# Fitting a nanobody to a lipoprotein carrier

The target, a betaproteobacterial outer-membrane lipoprotein carrier protein, poses a problem of mixed chemistry. Its site places greasy side chains beside polar and charged ones, and a binder must cover the former without stranding the latter. All structures and binding effects here come from computation, not experiment.

Target sequence: MKLKFQILCICVAWLGHASLAFAQSNADAIESLRQFLLLTNSGRAQFTQVVSSPAKAGQTPRLKTSSGTFEFQKPQQFRFAYQKPFVQTIVADGQSLWLYDADLNQVTVRKQSQMLGQTPAALIASSGDLKALQAEFNLAADPDAEGLHWVRATPKQSDGAVQWLRVGLTAANAASQNVPVLSALEIVDGLGQTSRLNFQKFEVNVKLTSDTFQFKVPTGAQVIRP

Starting nanobody: DVQLQESGGGLVQAGGSLRLSCAASGSTFNIDSMGWWRQAPGKEREFVARIHNGGNTKLADSVKGRFTISIDSAENTLALQMNRLKPEDTAVYYCFAFAHLRYWGQGTQVTVSS

Predicted starting complex, target first:
């Protein structure tokens, strides 16, 4: 009688500890994302983008690399400046989205509210907080990998182009002003192709001038307003 | 947000012609430009042709006069007409699109035999 009762109490306590450990593990990745979104109002980074296709067994995946700079300032301002292998720039000023092709000297302007609502750049730059992100995505923690905390985001409304994406964050440290830092963004499309952005030299809450997000149309550029 | 699927690659004799197609799907109304890049074994990826949504085009010097880039906006299909093909045109050809990010297709093999 007493031994059976004592065994039952131990099992109940062990199950309670397992439930707390699972909840804590899940909370670590999502909490890192929450802290990044809450505590970061502006930023600047260098990035690389690698697009890879699934390879057949025994073959090397086909890789396409681009690089440039990323800047953002809440609310709703961002700049993606592709530098390699050729120059293209995206600027969101909070009202309009400006797309510039330097080789063609051509500009496309769209209303920012008509932007793709599930774009990673827009989500990083436009949001508010974790609740805003959860309105568009189902969030779940993935296992830690590559020294990062990973959050998987699955679109609530699928257009078929994005299967899911992951956000990878490094731990807060003194160099990042004690804020978790966005280090990687991975997007998987419906064909199984992966677009991986890696951010380097991330400057959290950097002072950016207002001109950073004011696109100035270059001399002689053709402007298209679709 | 944008998926690109190439087609039309294959084997062709030197002096022949081939037409590549790239179907775009997903959030295609935000595409600013599309184009073609190619990569031969052991070489860096090289620019072939690009077309902007305003209609302006750019071609690499090595393909001017032989290749034509076009868009069928009704079908969201990019095409590359390749005429007077040379063995040096042998490569994997990648469809490219620029919107909020850079998008790439999986590639299609073009082989030009002597």
């Amino acid at each position: 009688m007493k031994l059976k009762f004592q065994i039952l109490c131990i099992c109940v306590a062990w199950l309670g500890h397992a439930s707390l450990a699972f909840a804590q593990s899940n909370a670590d990745a999502i909490e890192s994302l929450r802290q990044f979104l809450l505590l970061t109002n502006s930023g600047r980074a260098q990035f690389t983008q690698v697009v890879s296709s699934p390879a057949k067994a025994g073959q090397t995946p086909r890789l396409k690399t681009s690089s440039g700079t990323f800047e953002f300032q809440k609310p709703q301002q961002f700049r993606f400046a592709y530098q390699k292998p050729f120059v293209q720039t995206i600027v969101a000023d909070g009202q309009s989205l400006w797309l510039y092709d330097a080789d063609l000297n051509q500009v496309t302007v769209r209303k920012q509210s008509q932007m793709l609502g599930q774009t990673p750049a827009a989500l990083i730059a436009s949001s508010g907080d974790l609740k805003a992100l959860q309105a568009e995505f189902n969030l779940a923690a993935d296992p830690d990998a590559e020294g990062l905390h990973w959050v998987r985001a699955t679109p609530k409304q699928s257009d078929g182009a994005v299967q899911w994406l992951r956000v990878g964050l490094t731990a807060a440290n003194a160099a990042s002003q004690n804020v978790p830092v966005l280090s990687a963004l991975e997007i998987v499309d419906g064909l199984g192709q992966t677009s991986r952005l890696n951010f380097q030299k991330f400057e959290v809450n950097v002072k950016l001038t207002s001109d950073t997000f004011q696109f100035k149309v270059p001399t002689g550029a053709q402007v298209i307003r679709p | 947000d944008v998926q690109l699927q190439e087609s039309g690659g294959g084997l062709v004799q030197a002096g022949g012609s081939l037409r590549l197609s790239c179907a775009a799907s997903g959030s295609t109304f935000n595409i600013d430009s599309m184009g073609w890049w190619r990569q031969a074994p052991g070489k860096e990826r090289e620019f072939v042709a690009r077309i902007h949504n305003g209609g302006n085009t750019k071609l690499a010097d090595s393909v001017k006069g032989r290749f034509t880039i076009s868009i069928d906006s009704a079908e969201n299909t990019l095409a590359l007409q390749m005429n007077r093909l040379k063995p040096e045109d042998t490569a994997v050809y990648y469809c490219f699109a620029f919107a909020h990010l850079r998008y790439w297709g999986q590639g299609t093999q073009v082989t030009v035999s002597s």

Numbering is sequential along each chain, not by an antibody scheme. Mutated residues belong to the binder, and the partners they contact belong to the target. Each round modifies the running best, initially the starting nanobody.

## Round 1

Problem: In CDR1, Ser33 hydrogen-bonds to target Gln88; in CDR3, Phe96 packs against Phe86. Ser33→Phe with Phe96→Ala would impair recognition. True?

Solution: True, predicted recognition is badly impaired, and no reliable pose emerges. Crowding a polar spot and removing an aromatic contact could each contribute.

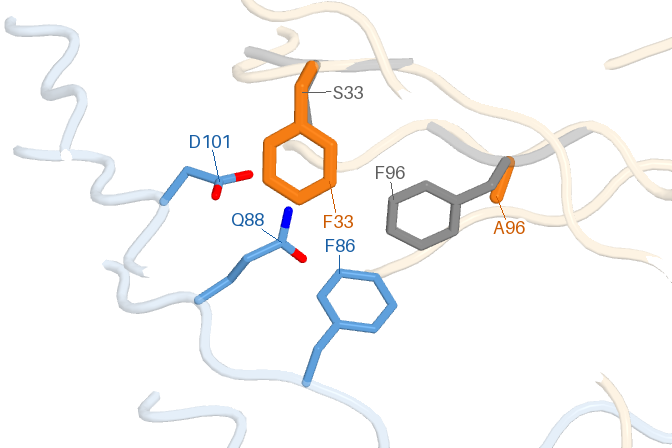
Ser33→Phe and Phe96→Ala overlaid on the earlier pose near Phe86, Gln88 and Asp101, with old side chains gray, new ones orange and target residues blue. Only one of the repeated predictions is pictured each time, with dashes for its possible hydrogen bonds; the text goes by what most predictions agree on, which may be fewer bonds.

## Round 2

Problem: Ser27 hydrogen-bonds to target Asp159, Asn30 grazes the surface, and CDR2's Arg50 forms salt bridges with Asp101 and Asp103. True or false: Ser27→Thr, Asn30→Ser and Arg50→Phe weaken binding.

Solution: True, modelled binding is much weaker. The binder docks differently, with Phe50 against target Leu104. Losing the positive partner of two aspartates is a likely cause.

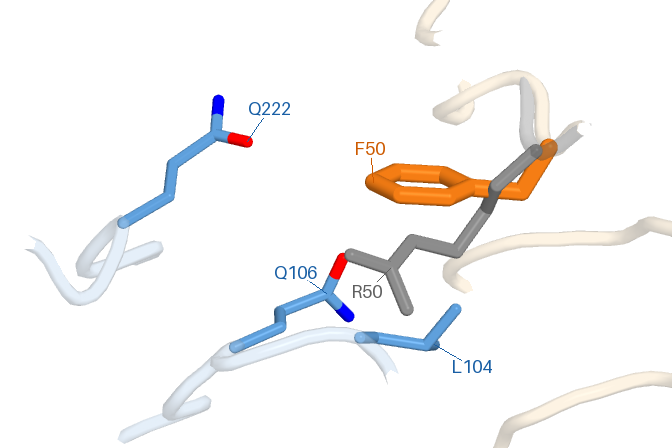
Arg50→Phe near target Leu104, Gln106 and Gln222, with the old binder overlaid on the new pose.

## Round 3

Problem: CDR2's His52 contacts target Leu104 and Gln106, while CDR3's Phe98 rests against Tyr82, Gln88 and Ile90. What happens to affinity with His52→Asn and Phe98→Trp?

Solution: Predicted affinity falls sharply. The pose shifts, Asn52 hydrogen-bonds to target Gln222, and Trp98 lies against Leu99, Tyr100 and Asp101. Tryptophan may be too large for phenylalanine's seat.

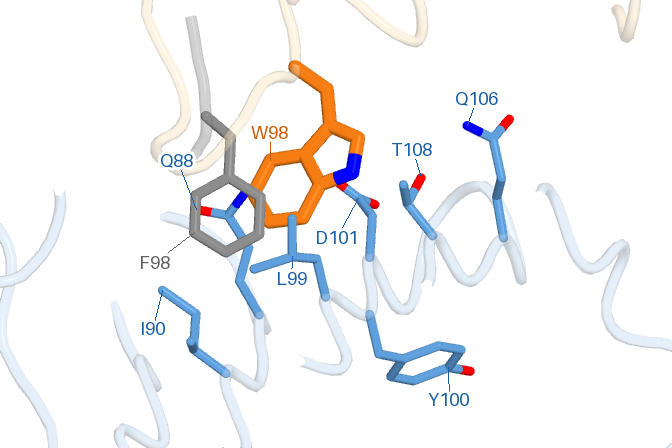
Phe98→Trp among target Gln88, Ile90, Leu99, Tyr100 and Asp101.

## Round 4

Problem: In CDR2, Asn56 packs against target Gln106, Thr57 brushes Leu104, and Lys58 pairs with Asp103. Rate Asn56→Asp, Thr57→Phe and Lys58→Leu as positive, negative or null for affinity.

Solution: Strongly negative, by prediction. The pose shifts and none of the three holds a steady contact. Making this loop more negative probably suits the target's aspartates poorly.

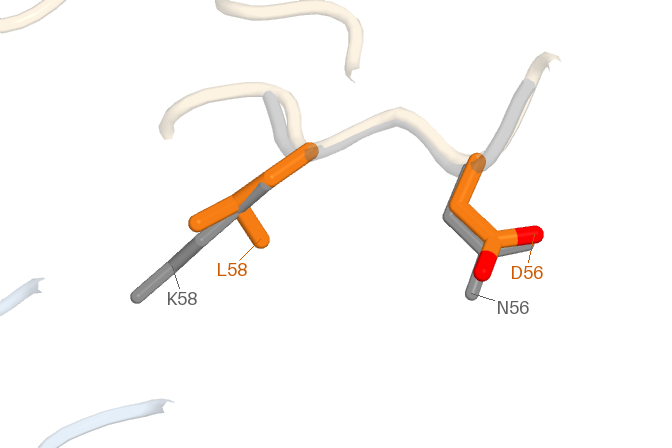
Asn56→Asp and Lys58→Leu, with the old binder overlaid on the new pose and no target residue close enough to draw.

## Round 5

Problem: Gly54 skims target Ile224, and Lys58 forms its salt bridge with Asp103. Would you keep or drop a variant with Gly54→Ser and Lys58→Leu?

Solution: Drop it; expected binding suffers greatly, and the pose is uncertain. The lost charge is again a suspect, though Lys58 never changes alone.

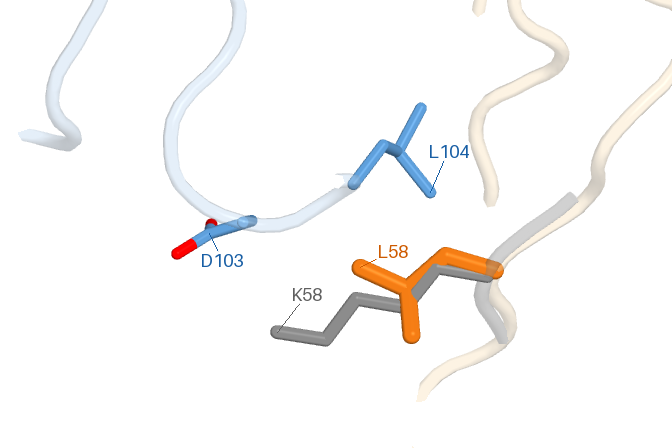
Lys58→Leu overlaid on the earlier pose beside target Asp103 and Leu104.

## Round 6

Problem: CDR2's Asn53 lightly contacts target Thr108, Arg110 and Ile224, and CDR3's His100 packs against Thr119. Say whether Asn53→Leu with His100→Leu hurts or helps binding.

Solution: It helps predicted binding, and both mutations enter the running best. Leu53 packs against target Ile224 and Pro226, while Leu100 reaches Ile90, Leu97 and Met115 as well as Thr119. Both plausibly shield greasy surface from water, but their shares cannot be separated.

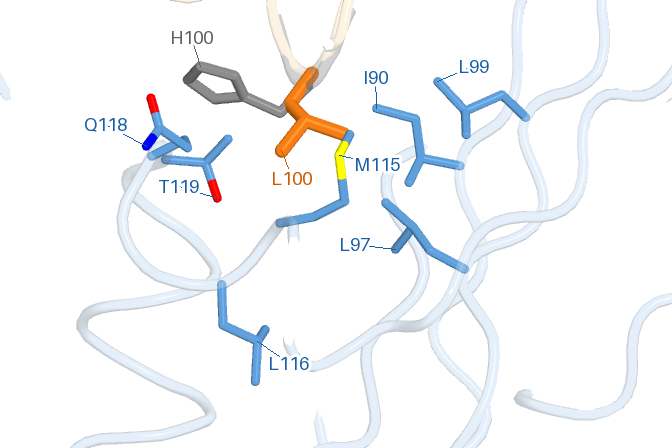
His100→Leu among target Ile90, Leu97, Met115 and Thr119.

## Round 7

Problem: His52 now packs against target Leu104, Gln106 and Ile224, hydrogen-bonding to Gln106; Asn56 contacts Gln106 and Gln222. His52→Ala with Asn56→Asp would impair recognition. True?

Solution: True, computed recognition is severely impaired. The pose shifts and both new residues make only glancing contact. Alanine probably leaves the ring's space unfilled.

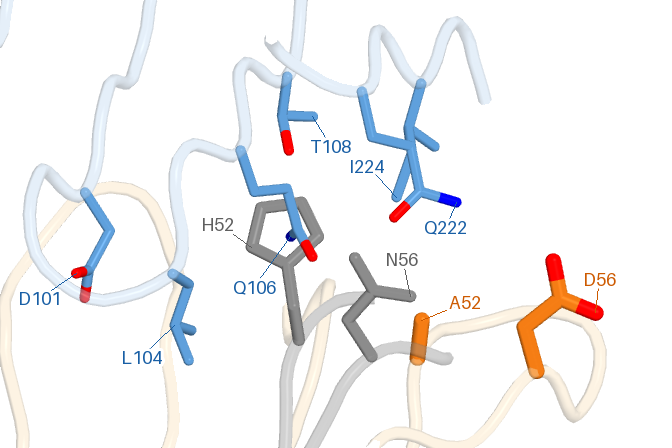
His52→Ala and Asn56→Asp near target Leu104, Gln106, Gln222 and Ile224.

## Round 8

Problem: In CDR1, Gly26 grazes target Asp159 and Ala161, Asn30 packs against Met115, and Ser33 hydrogen-bonds to Gln88. True or false: Gly26→Lys, Asn30→Val and Ser33→Leu weaken binding.

Solution: True, predicted binding is far weaker. In a shifted pose, Val30 meets target Arg110, and Leu33 cannot replace serine's hydrogen bond. As in round 1, position 33 may lack room for bulk.

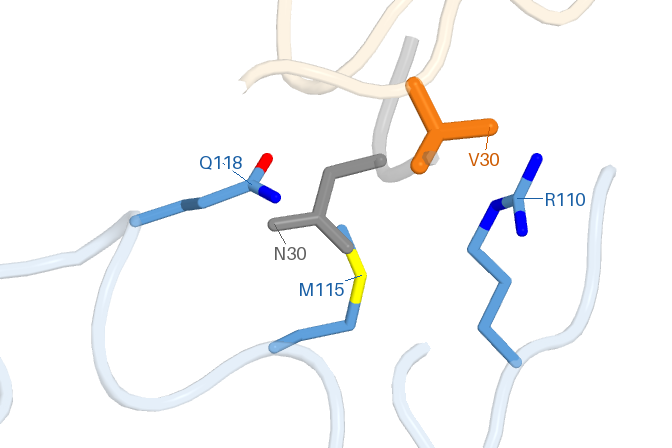
Asn30→Val near target Arg110, Met115 and Gln118.

## Round 9

Problem: CDR1's Asp32 touches target Leu99 and hydrogen-bonds to Thr108, while His52 and Leu53 both cover Ile224. What happens to affinity with Asp32→Tyr, His52→Asn and Leu53→Asn?

Solution: Modelled affinity drops steeply, and the pose shifts. Tyr32 packs against target Leu99, Thr108 and Arg110, and Asn52 still hydrogen-bonds to Gln106. Both asparagines largely abandon Ile224, which may explain the loss.

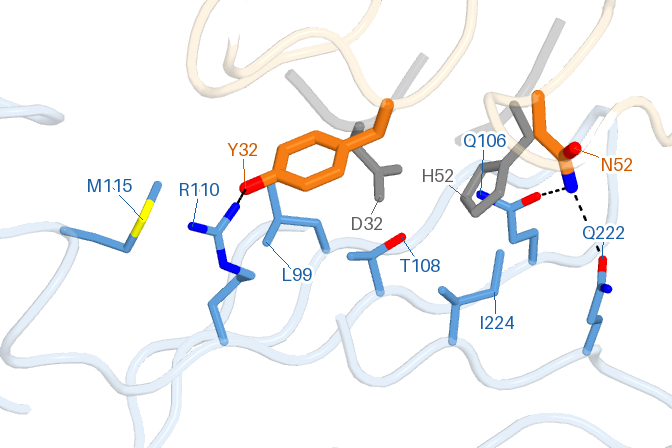
His52→Asn and Asp32→Tyr near target Leu99, Gln106, Thr108, Arg110 and Ile224.

## Round 10

Problem: His52 spans target Leu104, Gln106 and Ile224, and Phe98 contacts Tyr82, Gln88 and Ile90. Rate His52→Ser with Phe98→Trp as positive, negative or null.

Solution: Strongly negative, the model suggests. Ser52 keeps the Gln106 hydrogen bond but loses Ile224, and Trp98 trades Tyr82 for Leu99 and Tyr100. As in round 3, the larger ring may fit poorly, but both rounds also change His52.

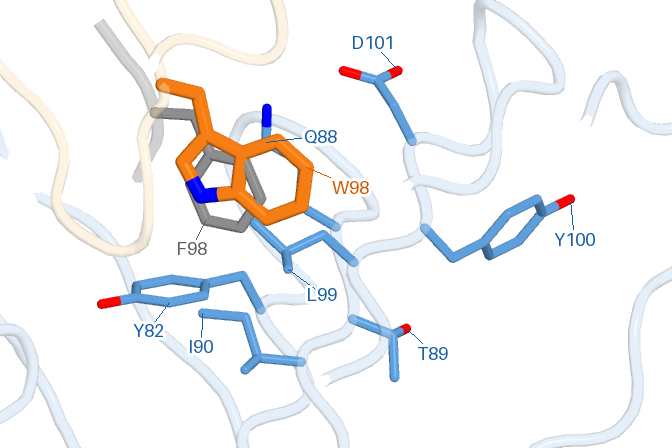
Phe98→Trp among target Tyr82, Gln88, Ile90, Leu99 and Tyr100.

## Round 11

Problem: Asp32 and Ser33 hydrogen-bond to target Thr108 and Gln88 respectively, and CDR3's Leu101 nestles against Phe80, Pro120 and Leu197. Keep or drop Asp32→Ile, Ser33→Arg and Leu101→Gly?

Solution: Drop them; predicted binding suffers heavily, with no dependable pose. Glycine would leave a hydrophobic pocket empty, and arginine may crowd position 33.

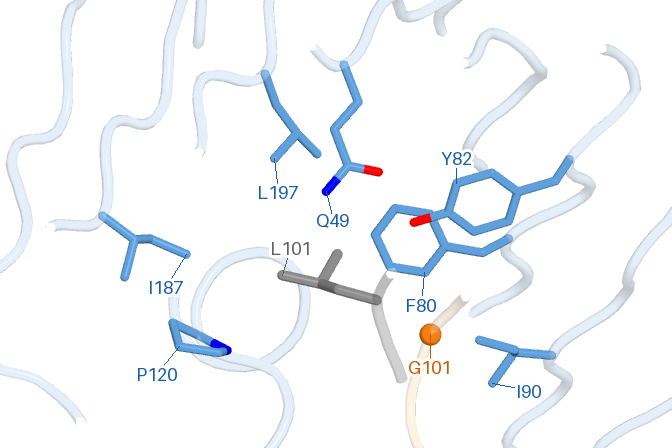
Leu101→Gly beside target Phe80, Pro120 and Leu197.

## Round 12

Problem: Arg50 touches target Phe86 and pairs with Asp101 and Asp103, Gly54 skims Gln106 and Ile224, and Asn56 contacts Gln106 and Gln222. Say whether Arg50→Lys, Gly54→Asn and Asn56→Val hurt or help.

Solution: They help computed binding, and all three join the running best. Lys50 keeps both salt bridges and packs against target Leu104. Asn54 hydrogen-bonds to Gln106, replacing His52 in that role, and touches Ile224, while Val56 packs against Gln106. Retaining the charge while adding contacts may explain their joint gain.

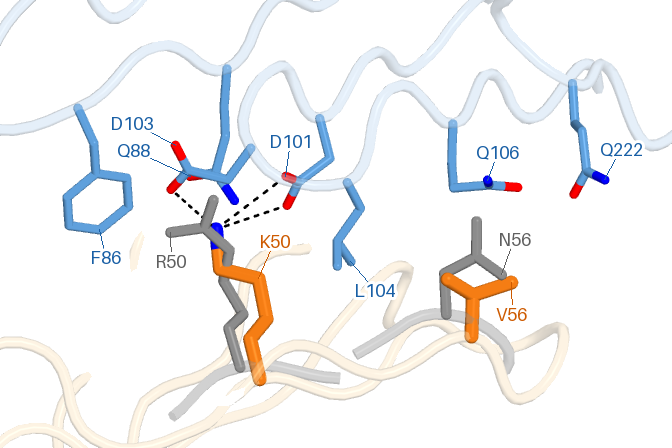
Arg50→Lys and Asn56→Val near target Asp101, Asp103, Leu104 and Gln106.

## Round 13

Problem: Asn30 touches target Met115, Asp32 contacts Leu99 and Thr108, and Val56 rests on Gln106. Asn30→Ile, Asp32→His and Val56→Glu would impair recognition. True?

Solution: True, predicted recognition is impaired. Ile30 adds target Gln118, His32 adds Val107, and Glu56 hydrogen-bonds to Gln106. Those gains may be outweighed as binder Leu53 leaves Ile224 and Leu100 leaves Ile90.

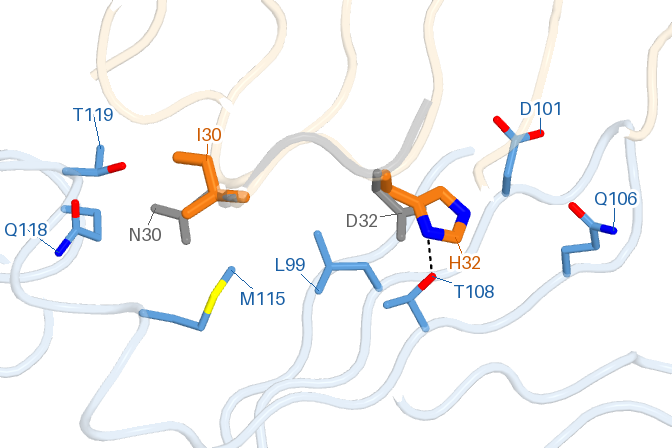
Asp32→His and Asn30→Ile near target Leu99, Thr108, Met115 and Gln118.

## Round 14

Problem: His52 packs against target Leu104, Gln106 and Ile224 and now hydrogen-bonds to Thr108. CDR3's Arg102 hydrogen-bonds to Ser66, Gln88 and the backbone of Lys84 and Phe86. True or false: His52→Phe with Arg102→Glu weakens binding.

Solution: True, expected binding is much weaker. Phe52 keeps the packing without the hydrogen bond, while Glu102 only brushes target Val51 and Gln193. Glutamate cannot donate arginine's side-chain hydrogen bonds, making it the likelier culprit.

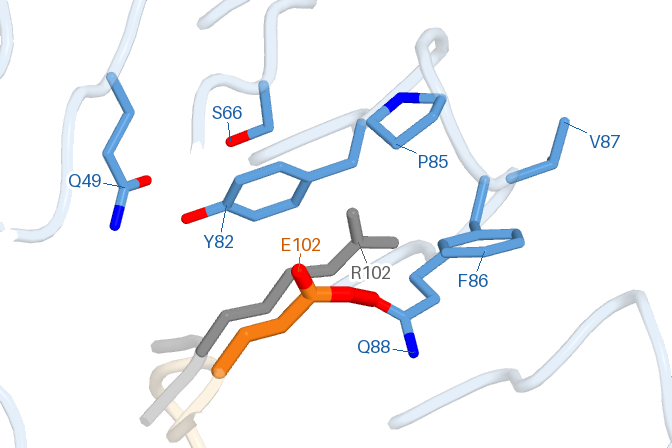
Arg102→Glu near target Gln49, Ser66, Tyr82, Phe86 and Gln88.

## Round 15

Problem: Gly26 grazes target Asp159 and Ala161, and Phe96 packs against Phe86 and Gln88. What happens to affinity with Gly26→Phe and Phe96→Tyr?

Solution: Predicted affinity falls. Phe26 finds no lasting partner, and Tyr96 keeps target Phe86 but loses Gln88. These small contact changes leave the cause unclear.

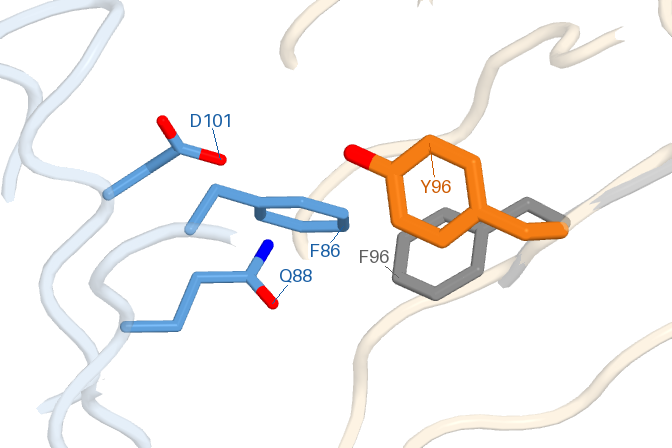
Phe96→Tyr beside target Phe86, Gln88 and Asp101.

## Round 16

Problem: Asp32 and His52 hydrogen-bond to target Thr108 and Asn54 to Gln106, with the latter two also touching Ile224. Rate Asp32→Ser, His52→Val and Asn54→Asp as positive, negative or null.

Solution: Negative, by prediction. Both Thr108 hydrogen bonds vanish, and Asp54 switches to target Gln222. Val52 and Leu53 no longer pack against Ile224, which probably adds to the cost.

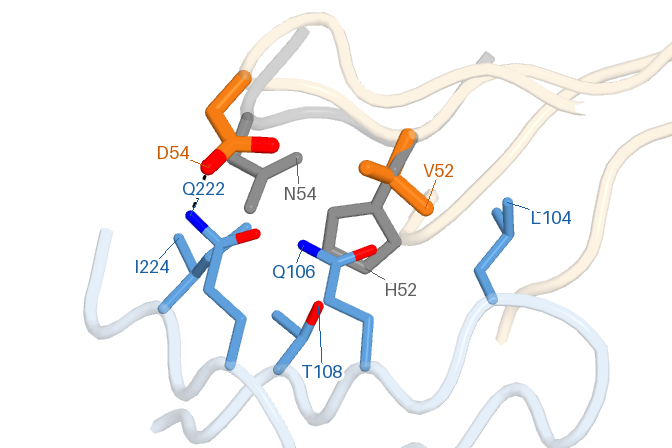
His52→Val and Asn54→Asp near target Leu104, Gln106, Thr108, Gln222 and Ile224.

## What the target wants

The overall best comes from round 12 and carries Arg50→Lys, Asn53→Leu, Gly54→Asn, Asn56→Val and His100→Leu. It is predicted to bind far better than the start, with a confidently modelled interface.

Final nanobody: DVQLQESGGGLVQAGGSLRLSCAASGSTFNIDSMGWWRQAPGKEREFVAKIHLNGVTKLADSVKGRFTISIDSAENTLALQMNRLKPEDTAVYYCFAFALLRYWGQGTQVTVSS

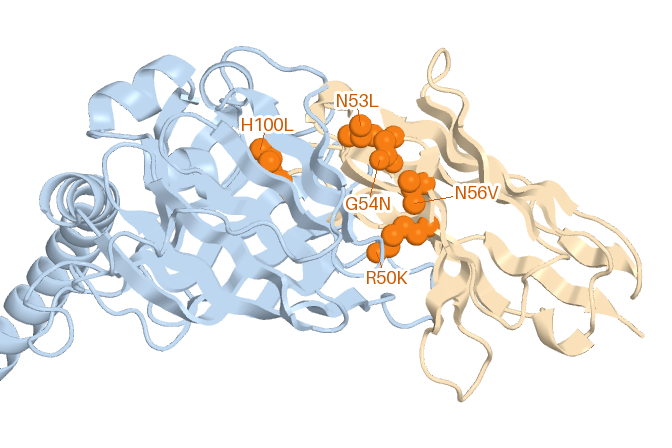
The final complex, with the target pale blue, the binder pale orange and side chains that differ from the start as orange spheres.

Because mutations always come in groups, preferences at single positions are inferences. In CDR3, the predictions favor phenylalanines at 96 and 98 against target Phe86 and Tyr82, leucines at 100 and 101 against Ile90 and the Phe80 pocket, and Arg102 with its hydrogen-bond network.

In CDR2, they favor positive charges at 50 and 58, facing the target's Asp101 and Asp103 patch. His52, Leu53 and Asn54 cover target Ile224, while Asn54 and Val56 engage Gln106. In CDR1, they favor Asp32 hydrogen-bonding to target Thr108 and a small, polar Ser33.

The predictions disfavor variants that add bulk at 33 or 98, put acids at 54, 56 or 102, remove CDR2's positive charges, strip Leu101 of its side chain or replace His52.